The target was a type II toxin-antitoxin system RelE/ParE family toxin.

Target sequence: MSAKRGDRAAPPPRPGGYTLRFATNDAAKGWEELCRLAPANTRAAFDAIESDPCPSPPSSRQHPLKGSLSSAGHNGKTLPQWQYEVTAGGRIWYLPDHDTRTCWIKHAGTGHPKATD

Starting minibinder sequence: NFFPENDDADEQDRADFLELLQQTAQILKEDPDNRDAGAVYRDVMKRMSRRLALEAVRRLSPEQRQAVLDYFRNNGDYEILRPLQRLVAEAQ

The predicted pose of the binder on its target:
């Protein structure tokens, strides 16, 4: 998706970092909701995914998904699927593509605070 | 509120939403306590118009429909449960 007049400008990735891109419009909408709801946590999520999308060992906050969620498709490519927990209910699902150094954001959302814990 | 009459989703948005909803509903059938799948299902359904939400429900098997309803009932999430029950009834 091409940048338009009025869009927030994004910095380039740091040297050695990954580019974050939206794989779906759902992810783009959810990302903006996270930016409004939890700007500091969402910034931390961006920085963590950009600098180290697949940490070893994984943490409770940033880890691969399991089972049938452990991979997903993007542009004809099957990629591993990871979760970043932004807040108690808010999360990002993303697909690291190491060949292109891109993390495709498959889903982002704020969750529901009433019943999520 | 859930399932407004109007939406502005295009065809690519529709396909992406339906795929994600199908995947998460299947996970809830296989792993009824999967809070990651439940949370994502809820987030995506909250973005749906009534038309798209009904289409998403119609693509689910009876077992998948029951698994999604059971998830929200067991978690006490009546905000989505009641309108979702109405959609499931209409889809049948």
């Amino acid at each position: 998706m091409s940048a338009k007049r009025g869009d927030r400008a994004a910095p380039p990735p740091r040297p050695g970092g990954y580019t974050l891109r939206f794989a779906t419009n759902d992810a783009a909408k959810g990302w903006e909701e996270l930016c409004r709801l939890a700007p500091a946590n969402t910034r931390a999520a961006f920085d963590a995914i950009e600098s180290d999308p697949c940490p070893s060992p994984p943490s409770s906050r940033q880890h691969p998904l399991k089972g049938s969620l452990s991979s997903a498709g993007h542009n004809g490519k099957t990629l591993p699927q990871w979760q970043y927990e932004v807040t108690a209910g808010g999360r990002i699902w993303y697909l690291p593509d190491h060949d292109t150094r891109t993390c495709w954001i498959k889903h982002a959302g704020t969750g529901h605070p009433k019943a999520t814990d | 509120n859930f399932f407004p009459e109007n939406d502005d989703a295009d065809e690519q948005d529709r396909a992406d939403f339906l795929e994600l909803l199908q995947q998460t509903a299947q996970i809830l059938k296989e792993d009824p306590d999967n809070r990651d799948a439940g949370a994502v299902y809820r987030d995506v359904m909250k973005r749906m118009s009534r038309r798209l939400a009904l289409e998403a429900v119609r693509r689910l098997s009876p077992e998948q429909r029951q698994a999604v309803l059971d998830y929200f009932r067991n978690n006490g999430d009546y905000e989505i449960l009641r309108p979702l029950q109405r959609l499931v009834a209409e889809a049948q």

All structures and outcomes described here were computed, and none was measured in an experiment.

The first step, Asp43→Lys in the binder's second helix, ranked far worse than the starting design. Aspartate had rested against target His107 and Gly109, with hydrogen bonds to His107 and the Gly111 backbone. The lysine variant could not be placed reliably on the target, so its contacts were unknown. The site probably suited a short hydrogen-bond acceptor better than a long, positive side chain. The starting design remained the current lead.

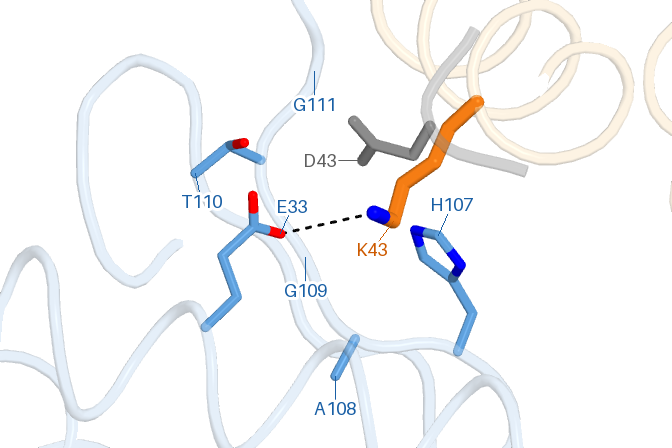
Asp43→Lys, with the old side chain in gray, the new one in orange, and target residues including His107, Gly109 and Gly111 in blue. Here and below, any dashes link polar atoms that lie close in one sampled model; only those that persist from model to model count as bonds in the text.

Ala39→Leu, one turn earlier in the same helix, greatly improved predicted binding and was carried forward. Alanine had only grazed target Arg91, whereas leucine lay against Gly89, Arg91 and Gly111. The larger nonpolar side chain appeared to fill space that a methyl group left open. The gain came even though binder Arg35 now sat near the similarly charged target Arg91.

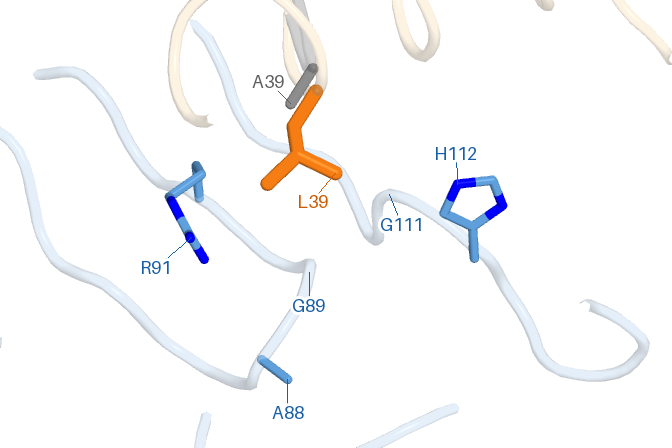
Ala39→Leu beside target Gly89, Arg91 and Gly111.

With Val40→Met, predicted binding was reduced relative to the current lead, and valine was kept. In the second helix, valine had contacted target Trp93 and His107; methionine touched both and Arg91 as well. Among several changes elsewhere, binder Asp43 lost its contacts with target His107 and gained a hydrogen bond to the Thr110 backbone. The longer, flexible side chain may have fitted this site less closely than compact valine.

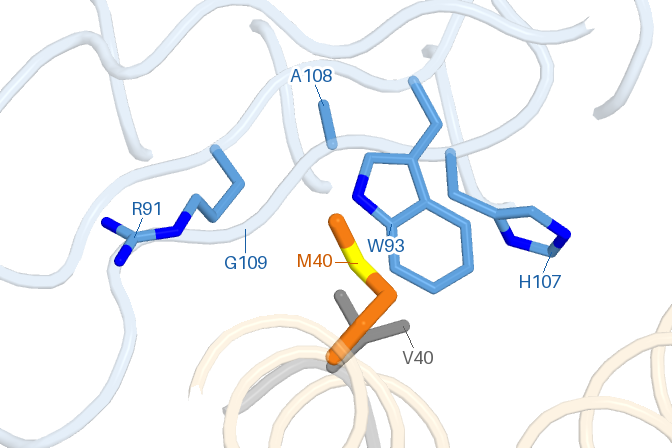
Val40→Met with target Arg91, Trp93 and His107.

The next step, Arg35→Phe in the second helix, ranked worse and was dropped. Arginine had formed a hydrogen bond to the backbone of target Ala88 while lying close to Arg91. Phenylalanine removed the pairing of positive charges, but it could not form that bond and made only marginal contact with either residue. The bond was apparently worth more than any relief from repulsion.

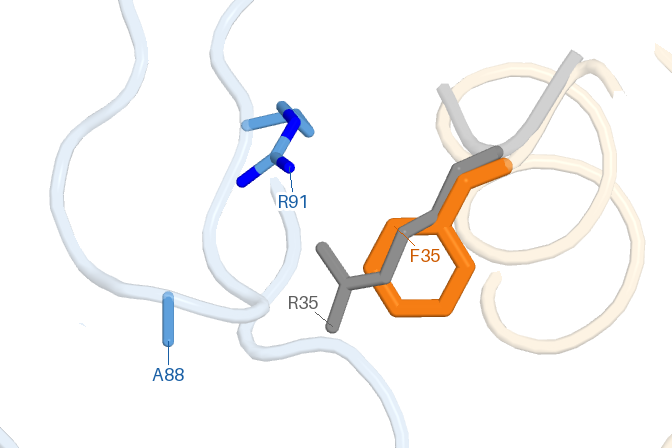
Arg35→Phe near target Ala88 and Arg91.

Arg47→Glu, farther along the second helix, was expected to reduce affinity sharply and was not retained. Arginine had formed salt bridges with target Asp26 and Glu33 and hydrogen bonds to the backbones of Asp26 and Ala108. Glutamate exchanged these for a salt bridge with target Lys29 and brought its negative charge close to Glu33. The new pairing probably could not compensate for losing a positive hydrogen-bond donor between acidic residues.

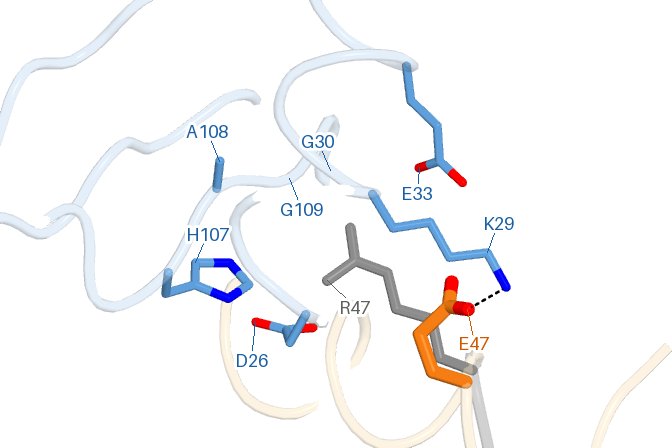
Arg47→Glu among target Asp26, Lys29, Glu33 and Ala108.

Asp43→Arg ranked far worse than the current lead, so aspartate stayed. As with lysine, no dependable bound arrangement emerged to compare with the aspartate's contacts at target His107, Gly109 and Gly111. Together, the two edits suggested that long, basic side chains were unsuitable here, although they did not separate the effect of size from that of charge.

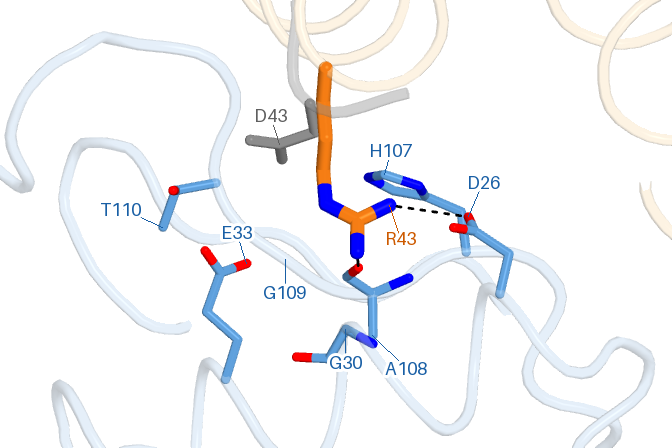
Asp43→Arg with target Glu33, His107, Gly109 and Thr110.

Val40→Ala reduced predicted binding and was set aside. Alanine still touched target Trp93 and His107, but offered less nonpolar surface to their rings. As in the methionine variant, binder Asp43 lost contact with target His107, and binder Arg47 lost its hydrogen bond to the Asp26 backbone. A penalty for both lengthening and shortening the side chain pointed to a preference for valine's size and branched shape.

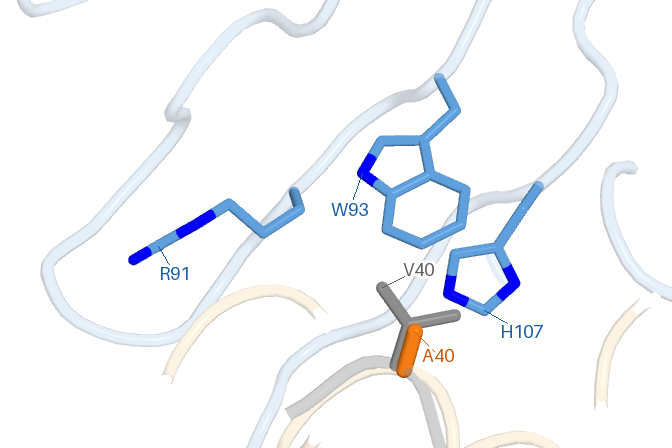
Val40→Ala beside target Arg91, Trp93 and His107.

For Asp36→Gly, early in the second helix, the ranking was much worse, and the edit was discarded. Aspartate had formed a hydrogen bond with target Gln83 and a salt bridge with Arg91. Glycine, lacking a side chain, scarcely reached these residues or Trp93. Loss of the polar contacts was the likely cause, perhaps compounded by glycine's tendency to destabilize helices.

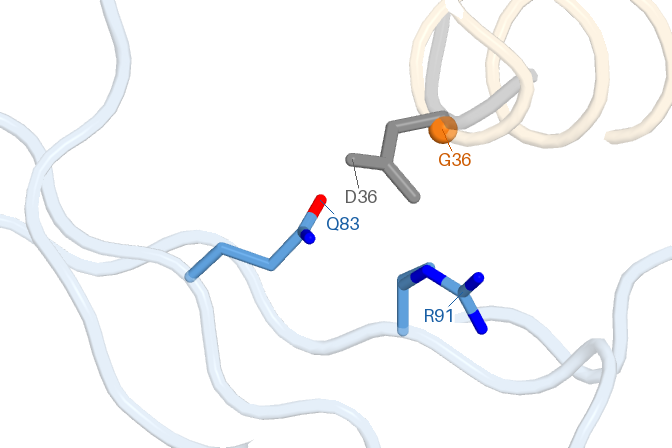
Asp36→Gly facing target Gln83 and Arg91.

Leu20→Arg, in the binder's first helix, left predicted binding essentially unchanged, and the current lead kept leucine. Arginine preserved leucine's contacts with target Trp93 and His107, plausibly through the hydrocarbon part of its side chain, and added a hydrogen bond to the Lys106 backbone. Polar contacts elsewhere were both gained and lost, and the added bond brought no clear net benefit.

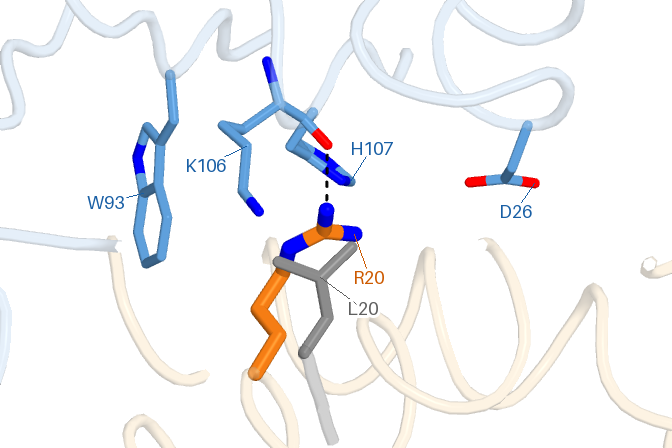
Leu20→Arg with target Trp93, Lys106 and His107.

One turn along, Thr24→Ala strongly reduced predicted binding and was not kept. Threonine had leaned on target Trp93, whereas alanine made no persistent contact with the target. Binder Asp43 also lost its hydrogen bond to target His107. Position 24 seemed to need enough bulk to reach the tryptophan ring.

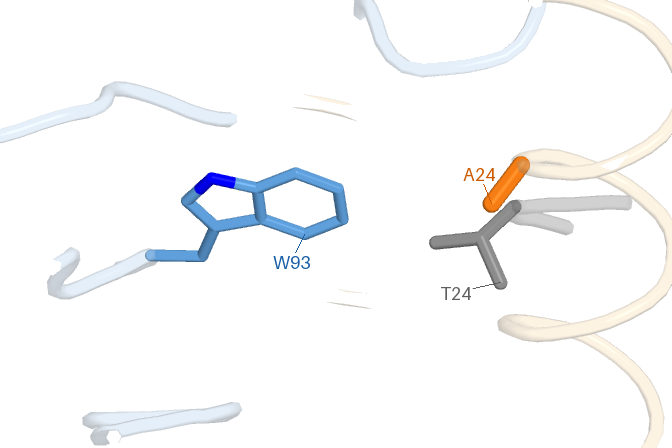
Thr24→Ala near target Trp93.

Thr24→Ile ranked better, and this variant became the current lead. Isoleucine contacted target Trp93 just as threonine had. Both side chains branch close to the backbone, but isoleucine is larger and wholly nonpolar, which probably suited the aromatic surface better. Hydrogen bonds around target Asn25 were rearranged. The bonds from binder Asp43 to target His107 and from binder Arg47 to the target Asp26 backbone were lost despite the improvement, so their loss alone was unlikely to explain the earlier declines.

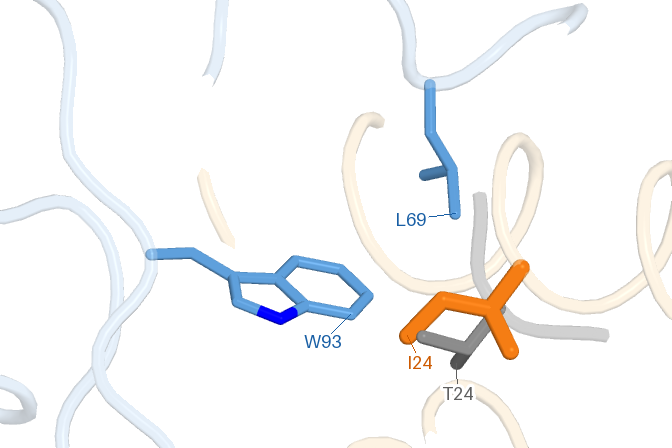
Thr24→Ile beside target Leu69 and Trp93.

Ile27→Ala, also in the first helix, was expected to enhance affinity and was added to the current lead. Isoleucine had lain against target Gly67 and Leu69. Alanine kept the Leu69 contact, and its backbone formed a hydrogen bond with target Ser68. Binder Glu30 also gained hydrogen bonds to the side chain and backbone of Ser68, while the contacts around target Asn25 reverted to their earlier pattern. The smaller residue may have let the helix settle closer to the target loop carrying Ser68.

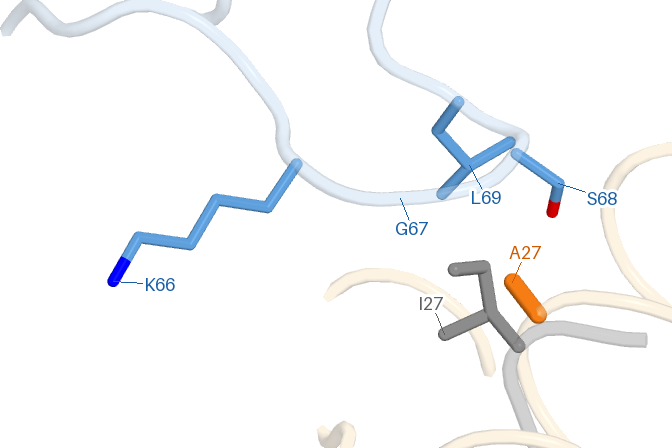
Ile27→Ala alongside target Gly67, Ser68 and Leu69.

Predicted binding was about the same after Lys46→Ala, which was not carried forward. Neither residue at this second-helix position engaged the target consistently, in keeping with a side chain that contributed little to the interface.

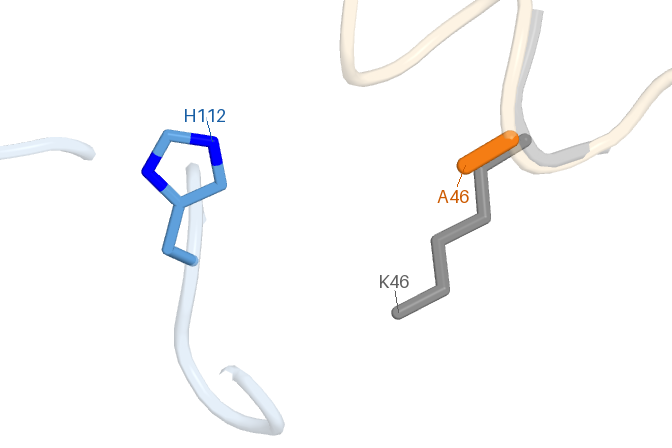
Lys46→Ala shown with target His112.

Val40→His ranked far worse, and valine again stayed in place. In the current lead, valine touched target Arg91, Trp93 and His107. Histidine retained those contacts and added a hydrogen bond to Trp93, while nearby binder Asp43 no longer rested on target His107. The contacts did not readily explain so large a decline. Taken with methionine and alanine, the result suggested that a compact nonpolar fit mattered more here than an extra hydrogen bond.

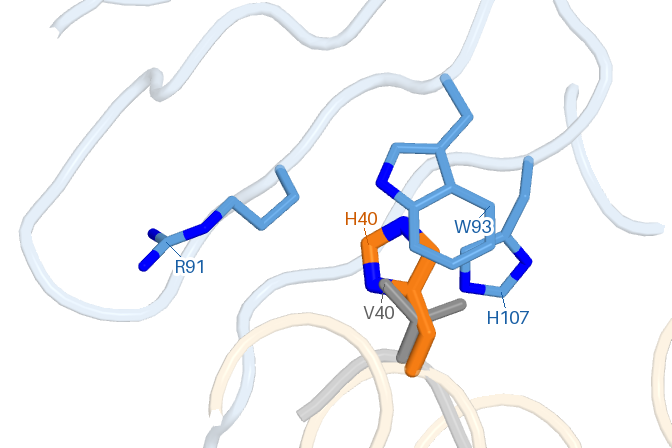
Val40→His among target Arg91, Trp93 and His107.

Asp13→Phe, in the first helix, reduced predicted binding and was rejected. Aspartate had both touched target Asn25 and formed a hydrogen bond with it. Phenylalanine maintained the contact without the bond, suggesting that a nonpolar ring was a poorer partner for the asparagine amide.

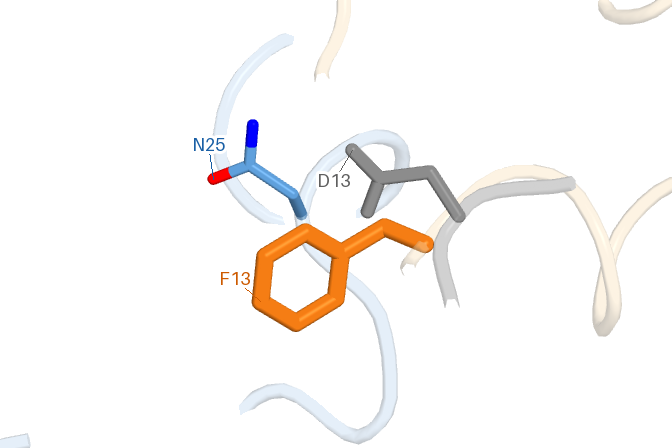
Asp13→Phe next to target Asn25.

Asp13→Tyr also ranked worse, leaving the current lead as it was. Tyrosine lay against target Asn25 but did not reproduce the aspartate's hydrogen bond, despite its hydroxyl group. Binder Asp10 gained a bond to Asn25, which did not restore the ranking. Both aromatic variants were consistent with a preference for a short polar side chain at position 13.

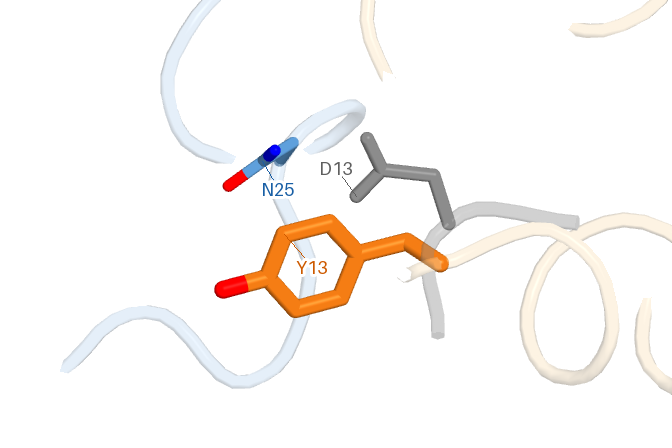
Asp13→Tyr next to target Asn25.

The best design overall carried Thr24→Ile/Ile27→Ala/Ala39→Leu. It ranked far better than the starting design, and its interface was predicted with confidence.

Final sequence: NFFPENDDADEQDRADFLELLQQIAQALKEDPDNRDAGLVYRDVMKRMSRRLALEAVRRLSPEQRQAVLDYFRNNGDYEILRPLQRLVAEAQ

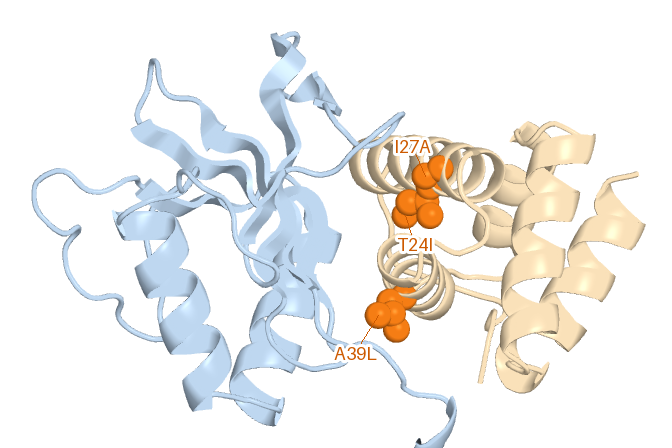
The whole final complex, with the target in pale blue, the binder in pale orange, and the side chains of binder Ile24, Ala27 and Leu39 as orange spheres.

Overall, the predictions favored a binder whose two contacting helices covered the target strands around Arg91, Trp93 and His107 with nonpolar side chains of suitable size: isoleucine at binder position 24, valine at 40 and, toward the Gly89 loop, leucine at 39. Position 20 accepted either leucine or arginine, while position 27 did better with a small residue beside the target's Ser68 loop. Around this core, the preferred polar residues were binder Asp13 facing target Asn25, Arg35 at the Ala88 backbone, Asp36 facing Gln83 and Arg91, Asp43 beside His107 and Gly111, and Arg47 between Asp26 and Glu33. Shortening binder Lys46 made little difference.

The predictions weighed most heavily against lysine or arginine at binder position 43, glutamate at 47, glycine at 36, alanine at 24 and histidine at 40. They also disfavored methionine or alanine at 40, and aromatic rings in place of the hydrogen-bonding side chains at 13 and 35.